# Designing a nanobody against a Micrococcales metalloprotease

The target is a metalloprotease from Micrococcales, possibly a single domain of it: MNESVSDVFAALVEQFHLGQTAEEAGWLIGEGLFTDQVEGTALRSLKAPGTAYNDDVLGRDPQPATMDGYVDTRDDNGGVHLNSGIPNHAFYLLAVQLGGYAWERAGRIWYDAITGSHVHTDTDFAGFAAATASAAESRYGKESEELKAVTAAWTEVGVLE

The starting nanobody, numbered sequentially along its chain, is: QVQLVESGGGLVQAGGSLRLSCAASGSISDIIVMGWYRQAPGKERELVAAIYRLIDVTYYADSVKGRFTISRDNAKNTVYLQMNSLKPEDTAVYYCAAENFESSTQYWGQGTQVTVSS

The predicted pose of the binder on its target:
């Protein structure tokens, strides 16, 4: 989860600075790091995990967008960089569903979840999804569009049923 | 409701270093992100670096990555910008900023001049 948290909150700072709505934003991490010789635009994409690059030397962006593509590996500390695409994509889906500026509701929900007492460095995706749903309910109410959107985002990526 | 006081600006030769400080006071519990912007004459203000108050996440503009480091001391409600390997193009007024997601409200310091001579 730490890798996803870093990606999400870096994207929010950039969007705030540029005045971008969730729909206007590029949702790319490491944009501009590649030379012109590399076929790709970024290291990672929250909007479309697995599509940030496809290069003859670096290979293809391996990140999954959903649990269907979950990488079960011992490399990379159990694939923490690879599988971070799943919660990253869930955040993207929530942000565009709510519309407007991603930091105002979606970002606040994530921030409340990770600064609460129930999220730790070893929290799994299901535990984090529950924390975000609890944060949305606490702030916006159990009948809120915000809670419904959180649940829908995690369902879409296959973390919740 | 939030006041920001910057310090540490000045004149330095290219290749040198400066450390900026920004102390926050007032309703600081609402602050989520603190950071540094800069504005050179005739240019638009740009974000240089940012740090979240309660999580270990930082952001850097591409032009300063590897040279500048943002850090915080939450006990003092202060953020720092360590600027190393300074270049003439880093010359600008540097502004501390604090942000609150709920209101989309930014709080600004008065700015501190950084001048890098060639």
């Amino acid at each position: 989860m730490n890798e996803s948290v870093s990606d999400v909150f870096a994207a929010l700072v950039e969007q705030f600075h540029l005045g971008q709505t969730a729909e206007e934003a590029g949702w790319l991490i490491g944009e501009g790091l590649f030379t012109d010789q590399v076929e790709g635009t970024a290291l990672r994409s929250l909007k479309a995990p697995g599509t940030a690059y496809n290069d003859d030397v670096l290979g293809r962006d391996p990140q999954p967008a959903t649990m269907d593509g979950y990488v079960d590996t011992r490399d990379d500390n159990g694939g923490v960089h690879l599988n971070s695409g799943i919660p990253n994509h869930a955040f993207y889906l929530l942000a565009v569903q709510l519309g407007g500026y991603a930091w105002e509701r979606a970002g606040r929900i994530w921030y409340d979840a990770i600064t609460g007492s129930h999220v730790h460095t070893d929290t799994d995706f299901a535990g984090f999804a529950a924390a975000t749903a609890s944060a949305a309910e606490s702030r916006y109410g159990k009948e809120s569009e915000e809670l419904k959107a959180v649940t829908a985002a995690w369902t879409e990526v296959g973390v919740l049923e | 409701q939030v006041q920001l006081v910057e310090s540490g600006g000045g004149l330095v030769q290219a290749g040198g270093s400066l450390r900026l400080s920004c102390a926050a006071s007032g309703s600081i519990s609402d602050i989520i992100v603190m950071g540094w912007y800069r504005q050179a004459p005739g240019k638009e203000r740009e974000l240089v670096a940012a740090i979240y108050r309660l999580i270990d996440v930082t952001y850097y503009a591409d032009s300063v990555k590897g040279r500048f480091t943002i850090s915080r001391d939450n006990a003092k409600n202060t953020v720092y910008l360590q600027m190393n390997s300074l270049k003439p193009e880093d010359t600008a007024v540097y502004y501390c900023a604090a942000e609150n997601f709920e209101s989309s409200t930014q709080y600004w310091g008065q700015g501190t001049q950084v001048t890098v001579s060639s």

Every structure and outcome here is computed rather than measured, with each effect drawn from a comparison of predicted interfaces.

## CDR3 and CDR2 along the target's helices

How would you describe the impact of the binder's Glu102Gln/Ser104Phe on binding? Negative, by prediction. In the starting design, our baseline, these CDR3 residues make polar contacts: Glu102 forms salt bridges with the target's Arg108 and Arg139, and Ser104 hydrogen bonds to the target's Glu104. Glutamine lacks the charge and phenylalanine the hydroxyl, so either could be responsible. The variant cannot be placed reliably on the target.

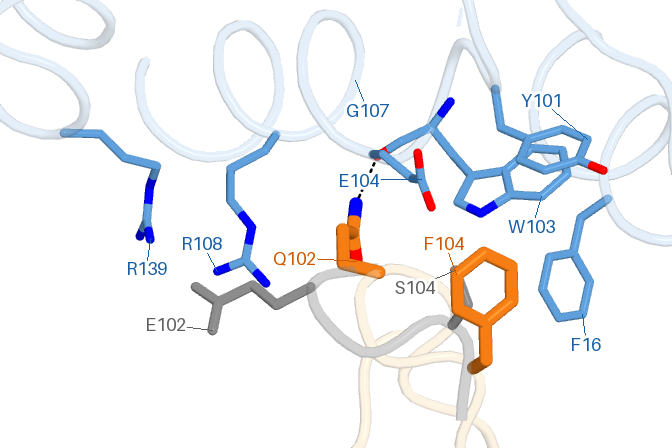
Glu102Gln/Ser104Phe near the target's Glu104, Arg108 and Arg139, with old side chains in gray, new ones in orange and target residues in blue. Dashes in these pictures mark polar contacts in a single prediction; some don't hold up in repeat predictions, and the text doesn't count them.

What is the verdict on Tyr52Asp, in CDR2? Highly detrimental, as modelled. The binder's Tyr52 lies against the target's Phe9 and Val13 and hydrogen bonds to the backbone of Phe9. With aspartate, no dependable binding arrangement emerges. A short, charged side chain probably leaves this greasy patch uncovered, and it is costly to strip of water.

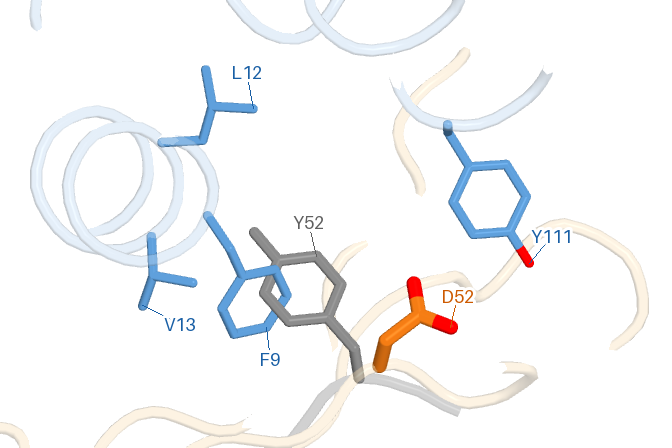
Tyr52Asp beside the target's Phe9, Leu12, Val13 and Tyr111.

Here is a basic question: what does Ile55Asn/Phe101Gly do to affinity? It is predicted to reduce it sharply. Ile55, in CDR2, nestles among the target's Phe9, Tyr111 and Ile114, while Phe101, in CDR3, meets the target's Leu12 and Trp103. One replacement makes a hydrophobic position polar, and the other removes a side chain altogether. The variant's position on the target is uncertain, and we cannot divide the blame.

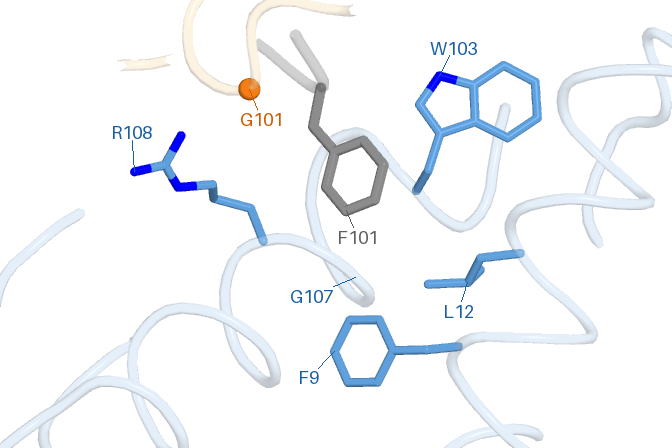
Phe101Gly, with the variant laid onto the earlier design's pose, near the target's Phe9, Leu12 and Trp103.

How would you describe the impact of Tyr52Leu? Negligible, most likely, for predicted binding. Leucine gives up the hydrogen bond and the contact with the target's Val13, but keeps Phe9 and reaches Tyr111. Its surroundings adjust: the binder's Val57, Tyr59 and Asp62 pick up the target's Val5, Ala10 and Leu33, respectively, while the binder's Leu47 loses His17 and its Ile55 loses Phe9 and Tyr111. Set beside aspartate, this suggests that hydrophobic bulk matters more here than the hydrogen bond. The baseline keeps tyrosine.

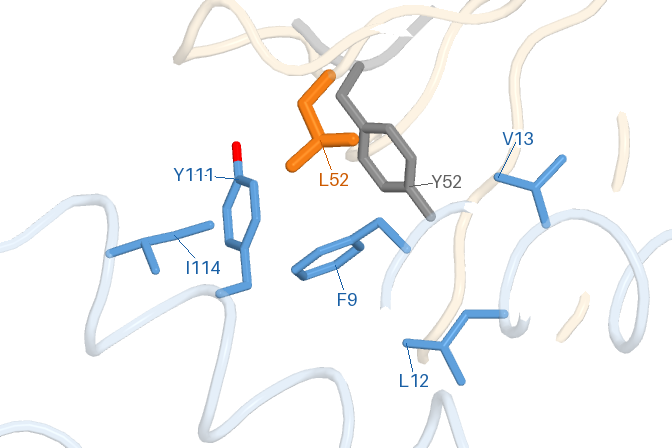
Tyr52Leu among the target's Phe9, Val13, Tyr111 and Ile114.

And the verdict on Val57Thr, further along CDR2? Neutral, in the prediction. Threonine has nearly the shape of valine, with a hydroxyl in place of a methyl, and it rests against the same target residues, Ser6 and Phe9. This spot seems to accept some polarity without rewarding it, so valine stays.

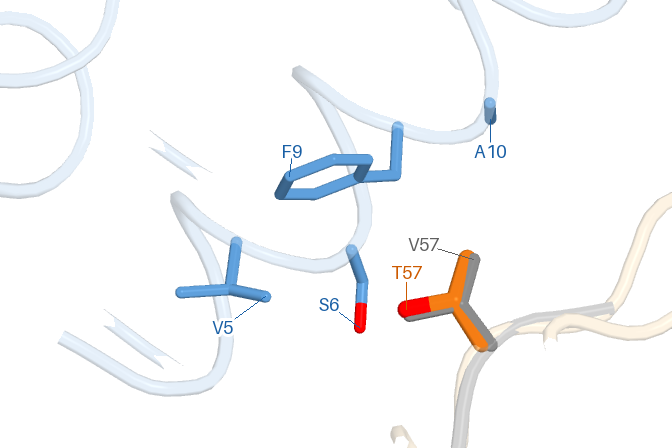
Val57Thr next to the target's Val5, Ser6, Phe9 and Ala10.

What does Tyr52Ser/Ser104Gly do to affinity? It lowers the computed affinity greatly, and no convincing complex is found. Serine is too small to cover the target's Phe9 and Val13 as Tyr52 does, and glycine removes the hydroxyl with which the binder's Ser104 can engage the target's Glu104. The result fits a need for hydrophobic bulk at position 52, although the glycine may also contribute.

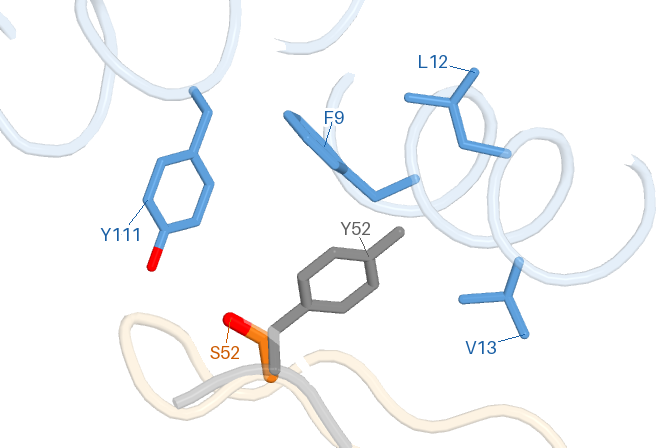
Tyr52Ser, with the variant laid onto the earlier design's pose, near the target's Phe9, Leu12, Val13 and Tyr111.

## Around the target's Val13, Phe16 and Trp103

How would you describe the effect of Glu99Met, in CDR3, on binding? Positive, according to the prediction. Both side chains lie against the target's Phe16, but glutamate brings a charge to that aromatic ring, whereas methionine offers a flexible, nonpolar surface that probably suits it better. The binder's framework residue Tyr37 also gains a hydrogen bond to the target's His17, while the binder's Leu54 loses touch with the target's Thr115. This variant becomes the baseline.

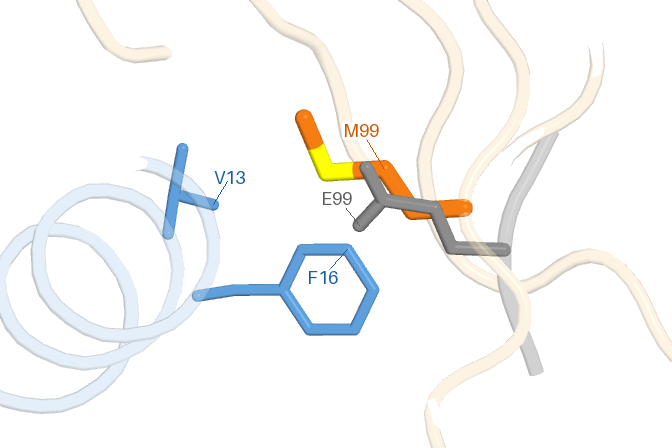
Glu99Met beside the target's Val13 and Phe16.

Your verdict on Phe101Ala? Strongly detrimental to predicted binding. In the new baseline, the binder's Phe101 contacts the target's Phe16 and Trp103, with a backbone hydrogen bond to Trp103. Alanine loses all of this and merely grazes the target's Arg108. The binder's Leu54 and Ile55 gain contacts with the target's Thr115 and Ile114, but these do not make up for it. Even the backbone bond goes, which suggests that the large side chain helps seat the loop.

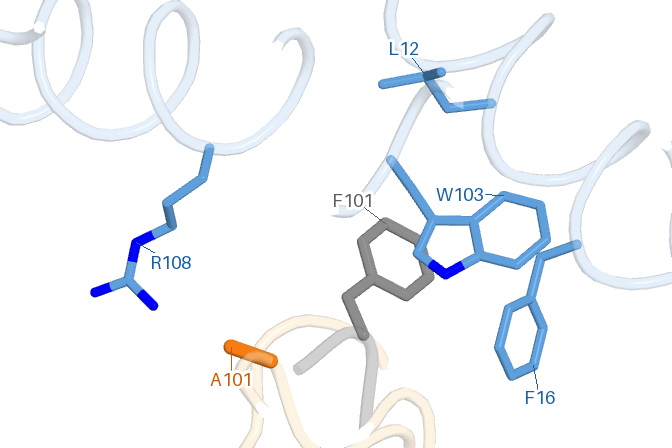
Phe101Ala near the target's Leu12, Phe16, Trp103 and Arg108.

What does the neighbouring Asn100Asp do to affinity? It leaves the predicted affinity about where it is. Asparagine and aspartate are nearly the same size, and each only brushes the target's Phe16. The added charge apparently has little to interact with, and the baseline is unchanged.

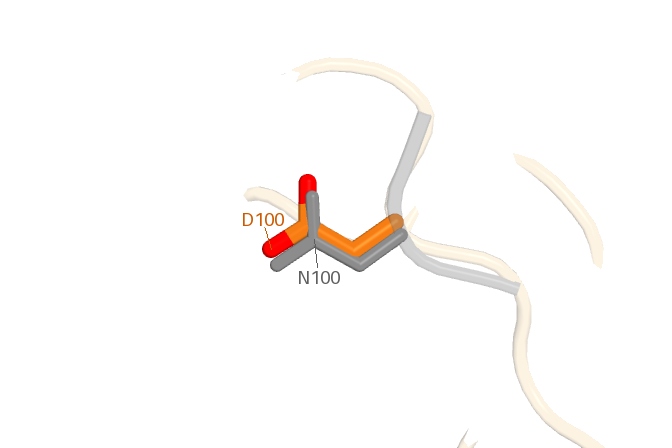
Asn100Asp, with no target residue close enough to be drawn.

How would you rate the impact of Tyr52Phe/Phe101Leu on binding? Negative, as computed. The binder's Phe52 still covers the target's Phe9 and Val13 but, lacking a hydroxyl, loses the hydrogen bond to the Phe9 backbone. Leu101 retains the contacts with the target's Phe16 and Trp103, backbone bond included. Since Tyr52Leu loses the same hydrogen bond at little cost, the smaller, nonaromatic residue at 101 is a reasonable suspect, but this variant does not separate the two replacements.

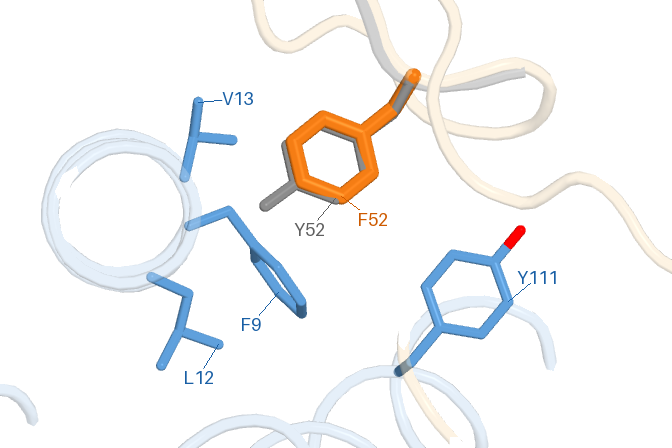
Tyr52Phe beside the target's Phe9, Leu12, Val13 and Tyr111.

The verdict on Met99Val/Phe101Tyr? Neutral, the modelling suggests. Valine maintains the nonpolar contact with the target's Phe16. Tyrosine keeps an aromatic ring against the target's Phe16 and Trp103 and adds Leu12, though the backbone hydrogen bond disappears. The target's Val13, meanwhile, trades the binder's Val33 for its Ala50. The pair preserves the chemical character of both positions, although a gain at one could mask a loss at the other. Met99 and Phe101 remain.

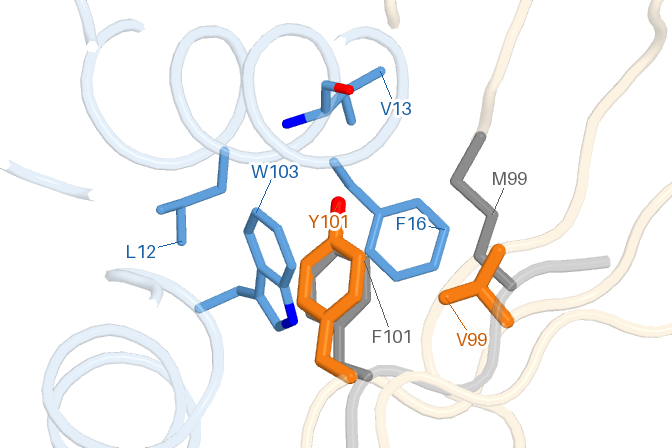
Met99Val/Phe101Tyr among the target's Leu12, Val13, Phe16 and Trp103.

What does Ser103Lys, also in CDR3, do to affinity? Very little, by prediction. Neither serine nor lysine makes a lasting contact with the target, so the long, positive side chain can presumably stay in water. Belonging to a binding loop does not make a residue part of the interface, and the replacement is not kept.

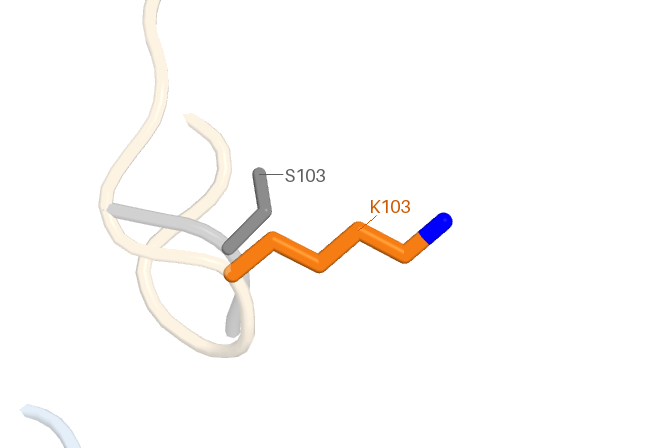
Ser103Lys, with no target residue near enough to appear.

How would you describe the impact of Tyr59Val, in CDR2? Its predicted effect on binding is negligible. Valine is much smaller than tyrosine, yet it touches the same target residues, Ala10 and Val13. A modest nonpolar surface appears sufficient here, with little owed to the ring or its hydroxyl. The baseline retains Tyr59.

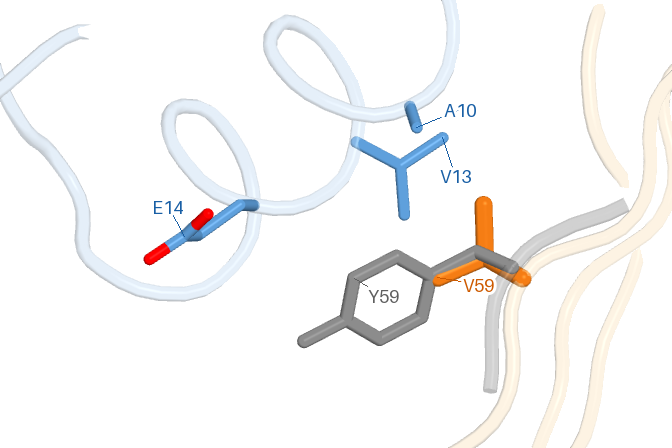
Tyr59Val next to the target's Ala10, Val13 and Glu14.

What is your verdict on Phe101Ile? Detrimental, as predicted. Isoleucine still reaches the target's Phe16 and Trp103 and keeps the backbone hydrogen bond, and the binder's Glu102 gains a close contact with the target's Arg108. But hydrogen bonds are lost elsewhere, from the binder's Tyr37 to the target's His17 and from the binder's Ser104 to the target's Trp103 and Glu104. A branched side chain may fill the space differently from a flat ring, shifting the binder enough to disturb these bonds.

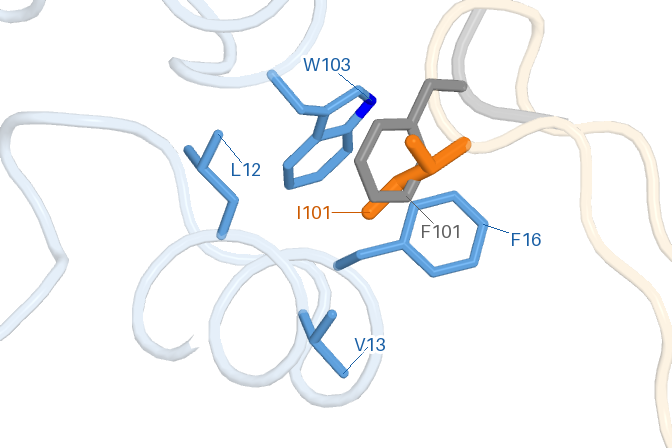
Phe101Ile among the target's Leu12, Val13, Phe16 and Trp103.

And what does Phe101Val do to affinity? It cuts the expected affinity steeply. Valine loses the target's Phe16 and Trp103, along with the backbone hydrogen bond, and makes only a glancing contact with Arg108. The binder's Val33 also parts from the target's Val13, and its Tyr37 no longer hydrogen bonds to His17. Hydrophobicity alone seems insufficient at 101: valine and alanine fall well short, isoleucine does less harm, and only the variant with tyrosine holds level.

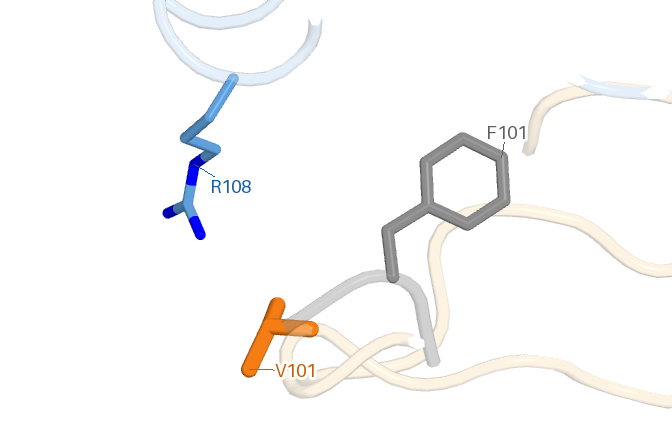
Phe101Val, with the old binder laid onto the new pose, near the target's Arg108.

## The rim near the target's Tyr111 and Phe16

How would you describe the impact of Leu54Ile/Asn100Asp on binding? Positive, in the computed comparison. In CDR2, Leu54 rests against the target's Tyr111, whereas isoleucine only skims Tyr111 and Thr115, and the binder's adjacent Ile55 gains a contact with the target's Ile114. Asp100 remains at the fringe of the target's Phe16. Because Asn100Asp alone is neutral on this same baseline, Leu54Ile is the likelier source of the gain, perhaps by letting Ile55 settle closer, though the two could act together. Both replacements enter the baseline.

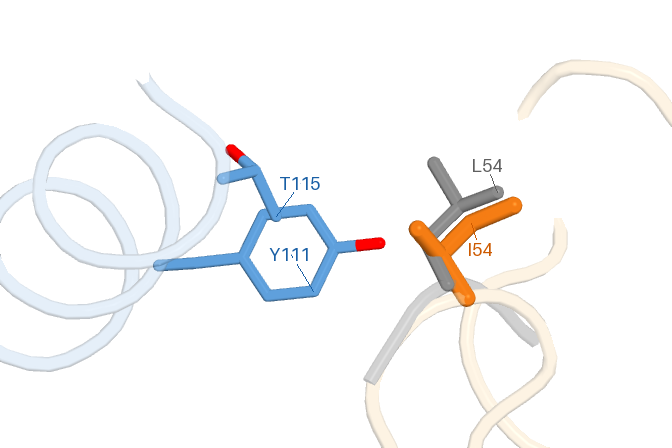
Leu54Ile beside the target's Tyr111 and Thr115.

Verdict on Thr105Tyr, in CDR3? Neutral for modelled binding. Threonine makes only a faint contact with the target's Phe16, and the much larger tyrosine does no more. An aromatic ring probably helps only where the backbone points it toward a partner. Threonine stays.

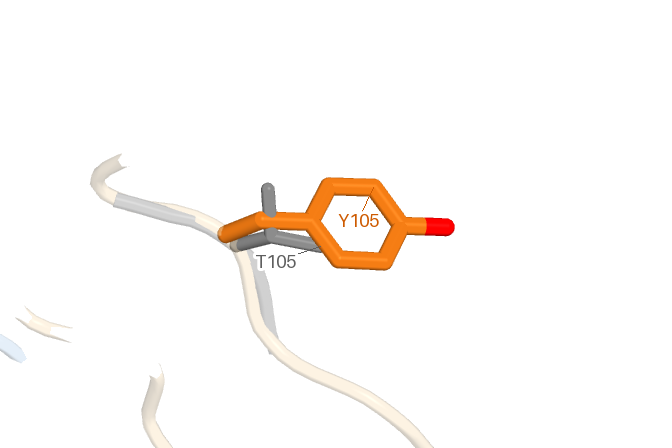
Thr105Tyr, with no target residue within drawing range.

What does Ile32Thr, in CDR1, do to affinity? It raises the predicted affinity. The binder's Ile32 lies against the target's Tyr111, while the smaller, more polar threonine has no persistent target contact. Elsewhere, the binder's Phe101 gains a contact with the target's Val13. Less bulk at the rim may let the centre fit more closely, but the contacts do not clearly explain the gain. The replacement is carried forward.

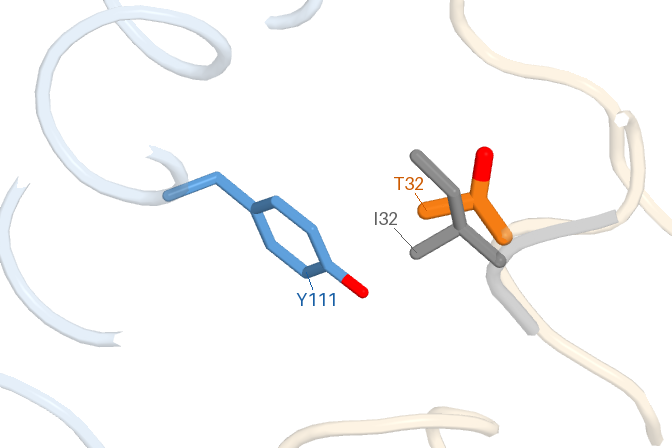
Ile32Thr near the target's Tyr111.

## The interface as a whole

The best design overall carries Ile32Thr/Leu54Ile/Glu99Met/Asn100Asp. It is predicted to bind far better than the starting nanobody, and its interface is modelled with confidence.

Its sequence is: QVQLVESGGGLVQAGGSLRLSCAASGSISDITVMGWYRQAPGKERELVAAIYRIIDVTYYADSVKGRFTISRDNAKNTVYLQMNSLKPEDTAVYYCAAMDFESSTQYWGQGTQVTVSS

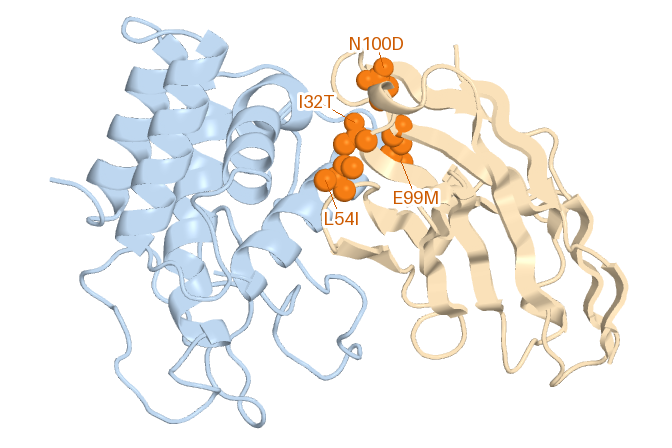
The whole final complex, with the target in pale blue, the binder in pale orange and the side chains that differ from the start as orange spheres.

So what does this target want from a binder? Above all, the predictions favor nonpolar cover for the helical surface formed by its Phe9, Leu12, Val13, Phe16, Trp103, Tyr111 and Ile114. On the binder, that means an aromatic ring at 101, a large hydrophobic residue such as tyrosine or leucine at 52, and a nonpolar side chain such as methionine at 99. Ile55 is worth keeping against the target's Phe9, Tyr111 and Ile114, although it is never varied alone.

Around that core, the favored design keeps salt bridges from the binder's Glu102 to the target's Arg108 and Arg139. It also has hydrogen bonds from the binder's Ser104 to the target's Trp103 and Glu104, and from the binder's Tyr37 to the target's His17. At the rim, the predictions prefer threonine at 32 and isoleucine at 54, the latter tested alongside Asp100. Binder positions 57, 59, 100, 103 and 105 tolerate the replacements tried.

The predictions argue against small or branched aliphatic residues at 101, short polar or charged ones at 52, glutamate at 99, and giving up the charge at 102 together with the hydroxyl at 104.